The target was the bacterial addiction module toxin RelE: MTYSLRIRIEAEQDLSEAYHYYQDCRAGLGDEFLLCIEATLATITRQPSLYISVHRNVHRALIHRFPFGVFYFVEDDHIIVVAVMHMRRSPQFWRERVN

The starting binder was a nanobody: EVQLVESGGGVVQPGGSLRLSCAASGFDFGILNMHWVRQAPGKGPEWVSSIRSSGGPTLYADSVKGRFTISRDNSKNTLYLQMNSLRPEDTALYYCARTSALRPTDINLEQLLAYSSQGTLVTVSS

Residues are numbered sequentially along each chain, not by an antibody scheme. The site lay mainly on two helical stretches of RelE, Glu12 to His20 and Asp31 to Arg46, and a strand from Ser4 to Ile7. It mixed hydrophobic side chains, such as Leu15, Leu34 and Leu41, with the acidic Glu12 and Glu38. All structures and binding changes here were computed, not measured. Each step made two swaps in the parent, the best binder up to that point.

The first step changed phenylalanine 27 to proline and arginine 52 to glutamate. Phe27 had only grazed target Glu12, while Arg52 lay against target Leu35 and formed a salt bridge with Glu38. The pair made for a far worse predicted binder. The variant could not be placed reliably on RelE, plausibly because an attraction to Glu38 had become a repulsion.

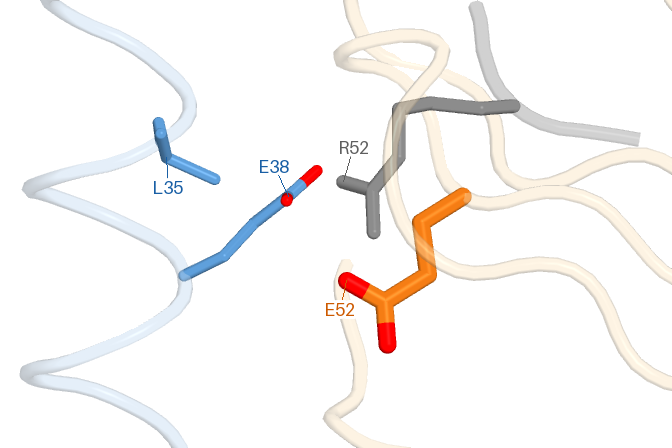
Arginine 52 (gray) to glutamate (orange), with target Leu35 and Glu38 (blue). These views use one predicted model apiece and draw its polar contacts as dashes; the discussion ignores those that don't recur across predictions.

Next came aspartate 28 to leucine and leucine 102 to phenylalanine. Asp28 had hydrogen-bonded to target Ser16 and His20, and Leu102 had rested on target Leu41. The modelled grip was far looser, with no dependable structure. Leucine's side chain cannot make those hydrogen bonds, though the bulkier ring at 102 may also have mattered.

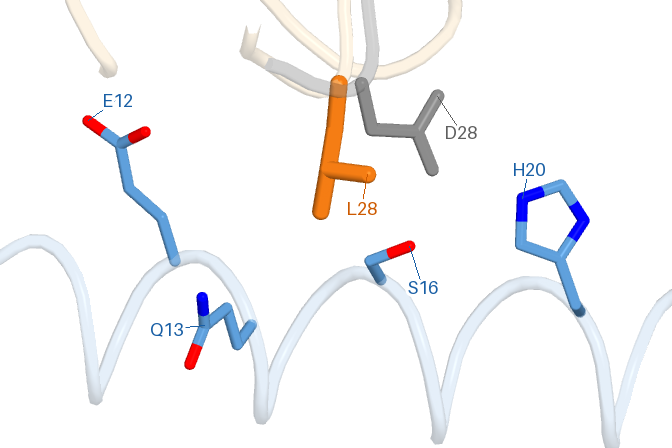
Aspartate 28 to leucine, laid onto the parent's pose near target Ser16 and His20.

The third step swapped isoleucine 31 to proline and serine 100 to aspartate. Ile31 had nestled among target Leu15, Ser16, Tyr19 and Leu34, whereas Ser100 just brushed target Ile7 and Leu41. Predicted affinity fell sharply, and the pose became uncertain. Proline may have distorted the loop, and aspartate would bring a charge toward a hydrophobic surface.

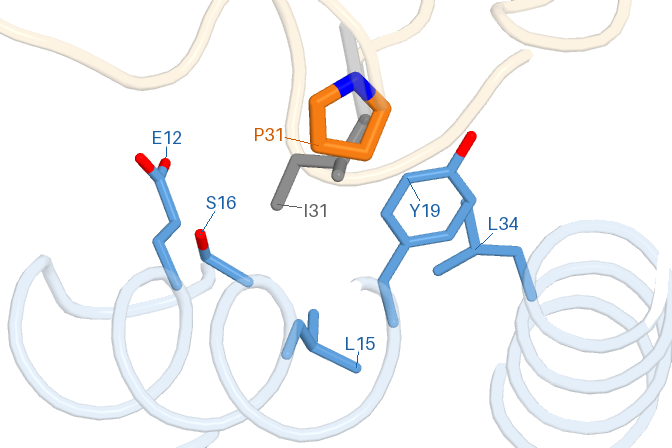
Isoleucine 31 to proline, laid onto the parent's pose among target Leu15, Ser16, Tyr19 and Leu34.

Phenylalanine 27 to valine and leucine 102 to isoleucine then revisited the light touch on target Glu12 and the contact with target Leu41. This variant was predicted to be strongly affinity-lowering, and it had no trustworthy pose to show why. Both new side chains branch next to the backbone, which can change a loop's fit even when hydrophobicity is preserved.

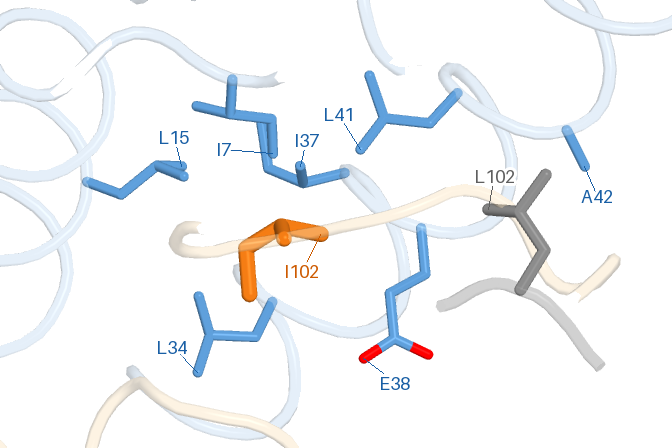
Leucine 102 to isoleucine, laid onto the parent's pose near target Ile37, Glu38 and Leu41.

The fifth step paired leucine 102 to arginine with alanine 114 to tryptophan. Leu102 had sat against target Leu41, while Ala114 had no consistent partner. The result was a much poorer binder in the model, with no settled placement. A charge probably suited Leu41 badly, but the tryptophan could have contributed.

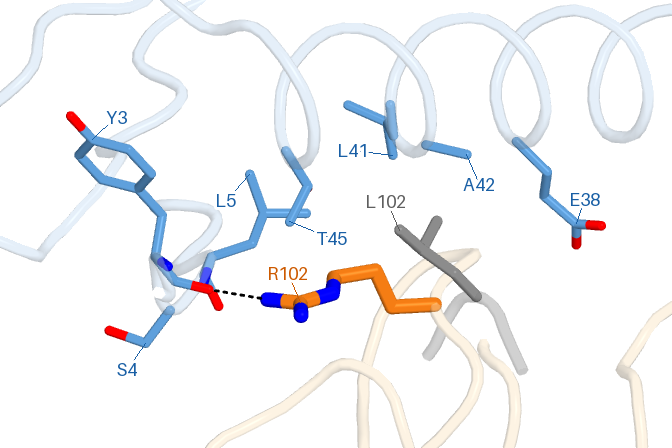
Leucine 102 to arginine, with target Leu5, Glu38 and Leu41.

Asparagine 33 to aspartate and arginine 98 to lysine followed. Asn33 had hydrogen-bonded to target Glu38, and Arg98 had formed a salt bridge with target Glu12. The computed grip was looser and the geometry unresolved. Aspartate would set one acid beside another, while lysine keeps arginine's charge but offers less reach and fewer hydrogen bonds. Either could have been responsible.

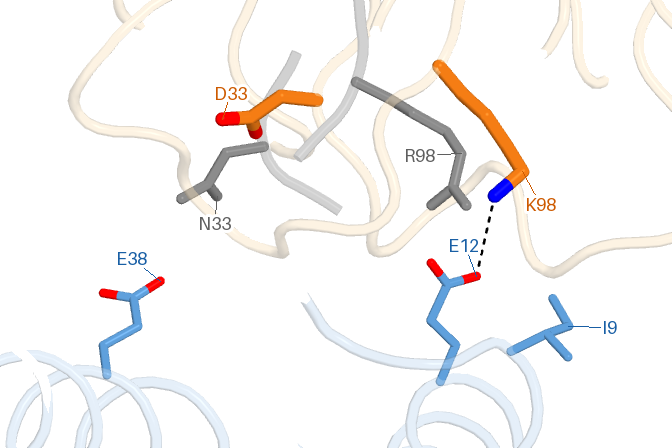
Arginine 98 to lysine and asparagine 33 to aspartate, with target Ile9, Glu12 and Glu38.

The seventh step changed isoleucine 31 to methionine and glutamine 111 to tyrosine. Ile31 had occupied the patch around target Leu15 and Tyr19, and Gln111 had skimmed the target strand from Ser4 to Arg6. Introducing both greatly lowered predicted affinity and left no credible pose. Perhaps the patch preferred a compact side chain to flexible methionine, or the strand had no room for tyrosine.

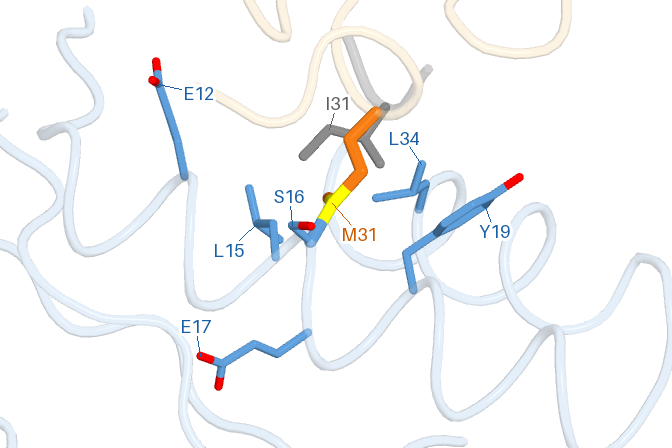
Isoleucine 31 to methionine, among target Leu15, Ser16, Tyr19 and Leu34.

Then came phenylalanine 27 to arginine and asparagine 108 to leucine. Phe27 had scarcely reached target Glu12, and Asn108 had leaned on target Ser4. The variant was predicted to be roughly affinity-preserving, and the parent was retained. The nanobody sat differently, with Arg27 lacking a stable partner and Leu108 grazing target Glu12. Neither original side chain seemed essential, although the changed pose blurred the comparison.

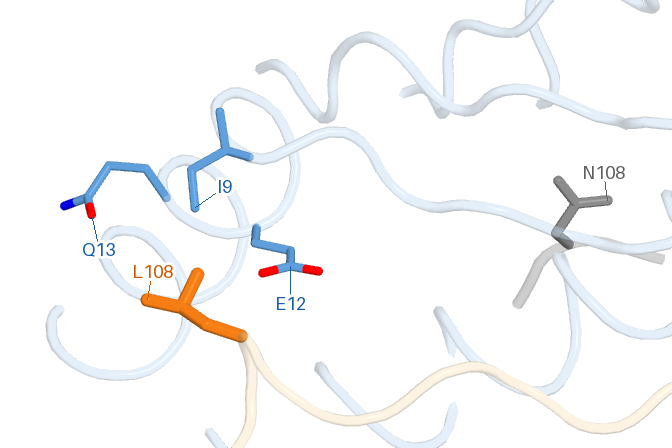
Asparagine 108 to leucine, with the parent laid onto the new pose near target Ile9, Glu12 and Gln13.

The ninth step swapped arginine 52 to asparagine and serine 53 to glutamate. Arg52 had engaged target Leu35 and Glu38, with Ser53 at the fringe of target Leu34. These swaps made for a far worse predicted binder with no reliable placement. Removing a positive charge and adding a negative one probably ill suited a helix carrying Asp31 and Glu38.

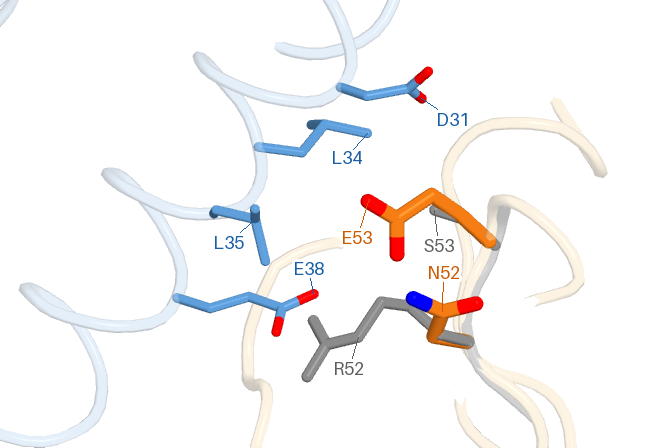
Arginine 52 to asparagine and serine 53 to glutamate, laid onto the parent's pose by target Asp31, Leu34, Leu35 and Glu38.

Arginine 52 to leucine and arginine 98 to lysine altered the salt-bridge partners of target Glu38 and Glu12, respectively. The expected grip was much looser, and the pose was doubtful. Leucine might still meet target Leu35 but could not pair with Glu38, and lysine may have added to the loss.

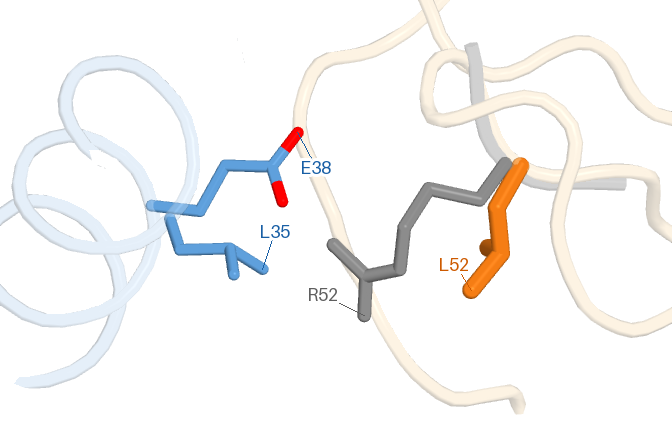
Arginine 52 to leucine, with target Leu35 and Glu38.

The eleventh step combined arginine 52 to phenylalanine, at the contact with target Leu35 and Glu38, with asparagine 108 to serine, at target Ser4. This lowered predicted affinity, again without a dependable structure. The drop was milder than in the other Arg52 variants. A ring might have recovered some contact with Leu35, but the differing companion swaps left that a guess.

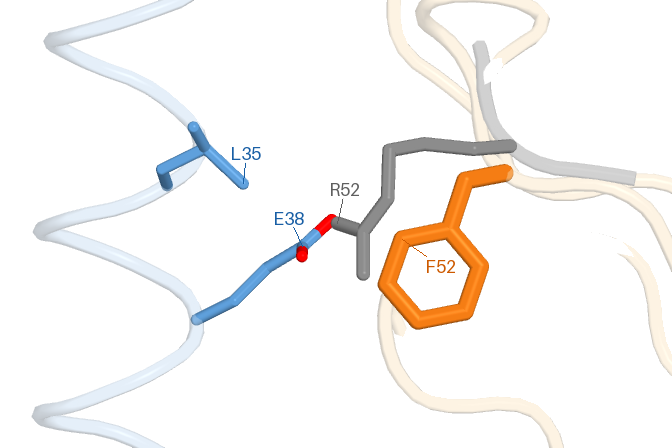
Arginine 52 to phenylalanine, with target Leu35 and Glu38.

The starting nanobody next received serine 100 to isoleucine and threonine 105 to serine. Ser100 had only brushed target Ile7 and Leu41, and Thr105 had made no lasting contact. The variant was predicted to be strongly affinity-enhancing and became the parent, carrying both swaps forward. The pose shifted, bringing binder Ile100 and Phe27 against target Glu12, and binder Asp28 snugly against target His20. A larger side chain at 100 may have filled spare space. Ser105 had no steady partner, but its contribution was not tested separately.

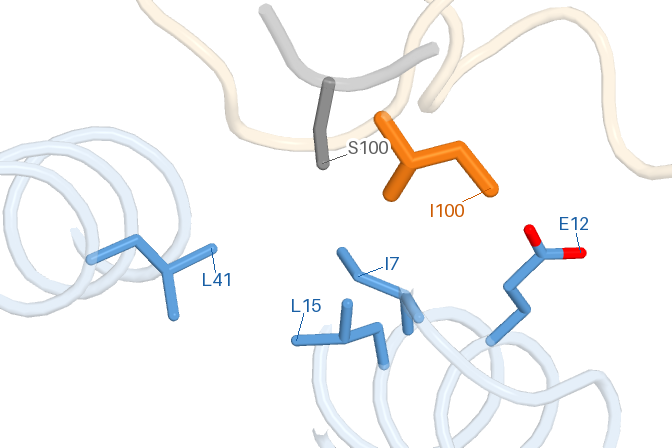
Serine 100 to isoleucine, with target Ile7, Glu12, Leu15 and Leu41.

On this parent, the thirteenth step changed glycine 30 to serine and isoleucine 31 to serine. Gly30 had lightly touched target Tyr19, and Ile31 still lay among target Leu15, Ser16, Tyr19 and Leu34. The model gave a far worse binder that it could not place securely. Small, polar serine would probably leave that patch uncovered, and losing glycine may have restricted the loop.

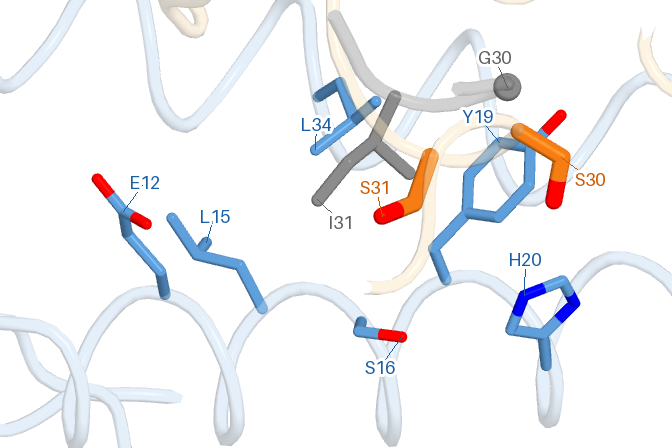
Isoleucine 31 to serine and glycine 30 to serine, near target Leu15, Ser16, Tyr19 and Leu34.

Isoleucine 31 to asparagine addressed the same patch, this time with alanine 101 to histidine. Ala101 had made glancing contact with target Ile37, Glu38 and Leu41. The predicted grip was far looser and the arrangement uncertain. Asparagine was likely too polar for the patch, and histidine may have crowded the target helix.

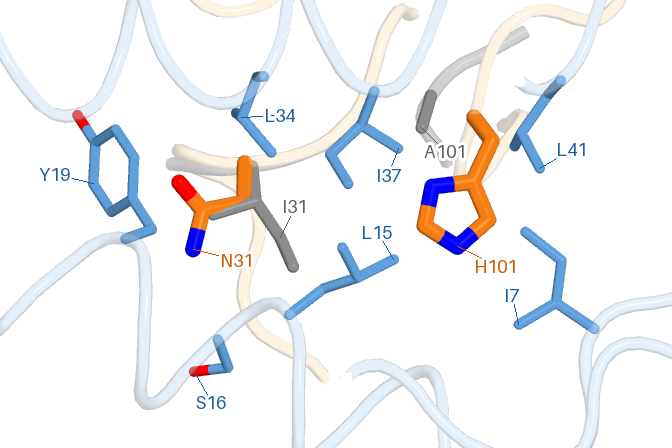
Isoleucine 31 to asparagine and alanine 101 to histidine, laid onto the parent's pose near target Leu15, Tyr19, Ile37 and Leu41.

The fifteenth step swapped leucine 32 to phenylalanine and isoleucine 100 to leucine. In this parent Leu32 no longer held its original contact with target Glu12, against which Ile100 rested. Introducing the pair greatly raised predicted affinity, and the variant became the parent. Phe32 now lay against Glu12, while Leu100 met target Ile7 and Leu41. Binder Gln111 settled onto target Ser4, although the packing gained earlier by Phe27 and Asp28 was lost. The swaps may have cooperated, with leucine's shape reaching the hydrophobic pair as the ring took over at Glu12.

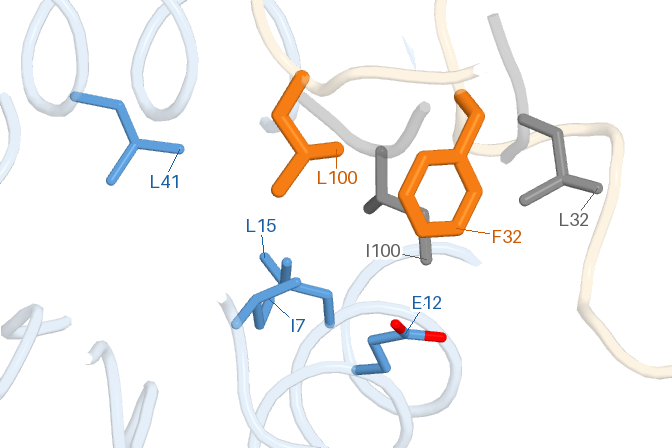
Isoleucine 100 to leucine and leucine 32 to phenylalanine, with target Ile7, Glu12, Leu15 and Leu41.

Phenylalanine 32 to asparagine and serine 105 to tryptophan came next. Phe32 had pressed on target Glu12, while Ser105 had no regular contact. This variant was predicted to be strongly affinity-lowering. Neither new residue engaged RelE steadily. Binder Leu100 traded target Leu41 for Glu12, and binder Gln111 lost both its contact with target Ser4 and its hydrogen bond to the Leu5 backbone. The ring at 32 may have helped seat the wider interface, though an indirect effect of tryptophan remained possible.

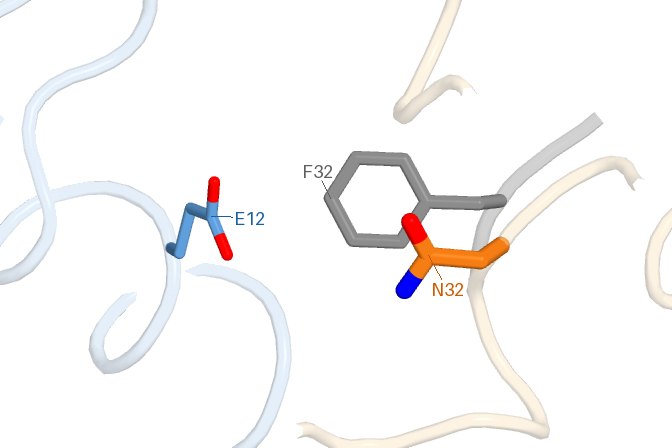
Phenylalanine 32 to asparagine, with target Glu12.

The best design overall came from the fifteenth step. It differed from the start by leucine 32 to phenylalanine, serine 100 to leucine and threonine 105 to serine, and was predicted to bind far better, with a confidently modelled interface.

Its sequence was: EVQLVESGGGVVQPGGSLRLSCAASGFDFGIFNMHWVRQAPGKGPEWVSSIRSSGGPTLYADSVKGRFTISRDNSKNTLYLQMNSLRPEDTALYYCARTLALRPSDINLEQLLAYSSQGTLVTVSS

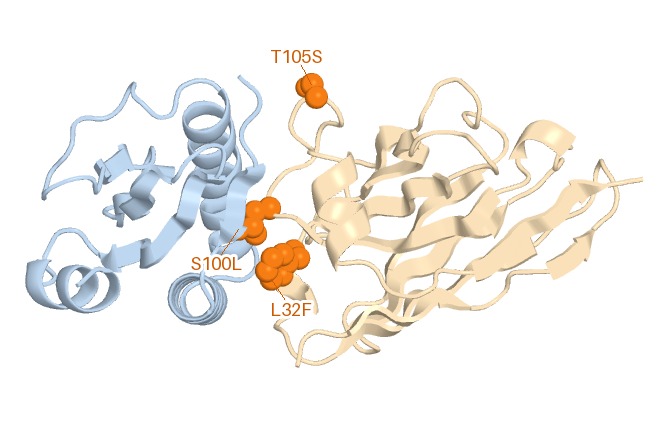
The whole final complex, with RelE in pale blue, the nanobody in pale orange and the side chains that differ from the start as orange spheres.

Because swaps came in pairs, the lessons for single positions remained inferences. The predictions favored well-fitted hydrophobic side chains on the binder: isoleucine at 31 for target Leu15, Tyr19 and Leu34, leucine at 100 for target Ile7 and Leu41, and phenylalanine at 32 alongside target Glu12. They also favored keeping the binder's polar anchors, with Arg52 and Asn33 meeting target Glu38, Arg98 meeting Glu12, and Asp28 meeting Ser16 and His20. Elsewhere, binder Gln111 held the target strand, Ser54 touched target Asp31, and Asp106 formed a salt bridge with target Arg46, although binder Arg103 put a like charge nearby.

Designs fared poorly in the predictions when they replaced those anchors, exchanged Ile31 or Leu102 even for other hydrophobic residues, or added acidic side chains near target Glu38 or the hydrophobic surface. In the model, RelE was best served by closely fitting nonpolar contacts, flanked by an arginine for each of the two glutamates in the site.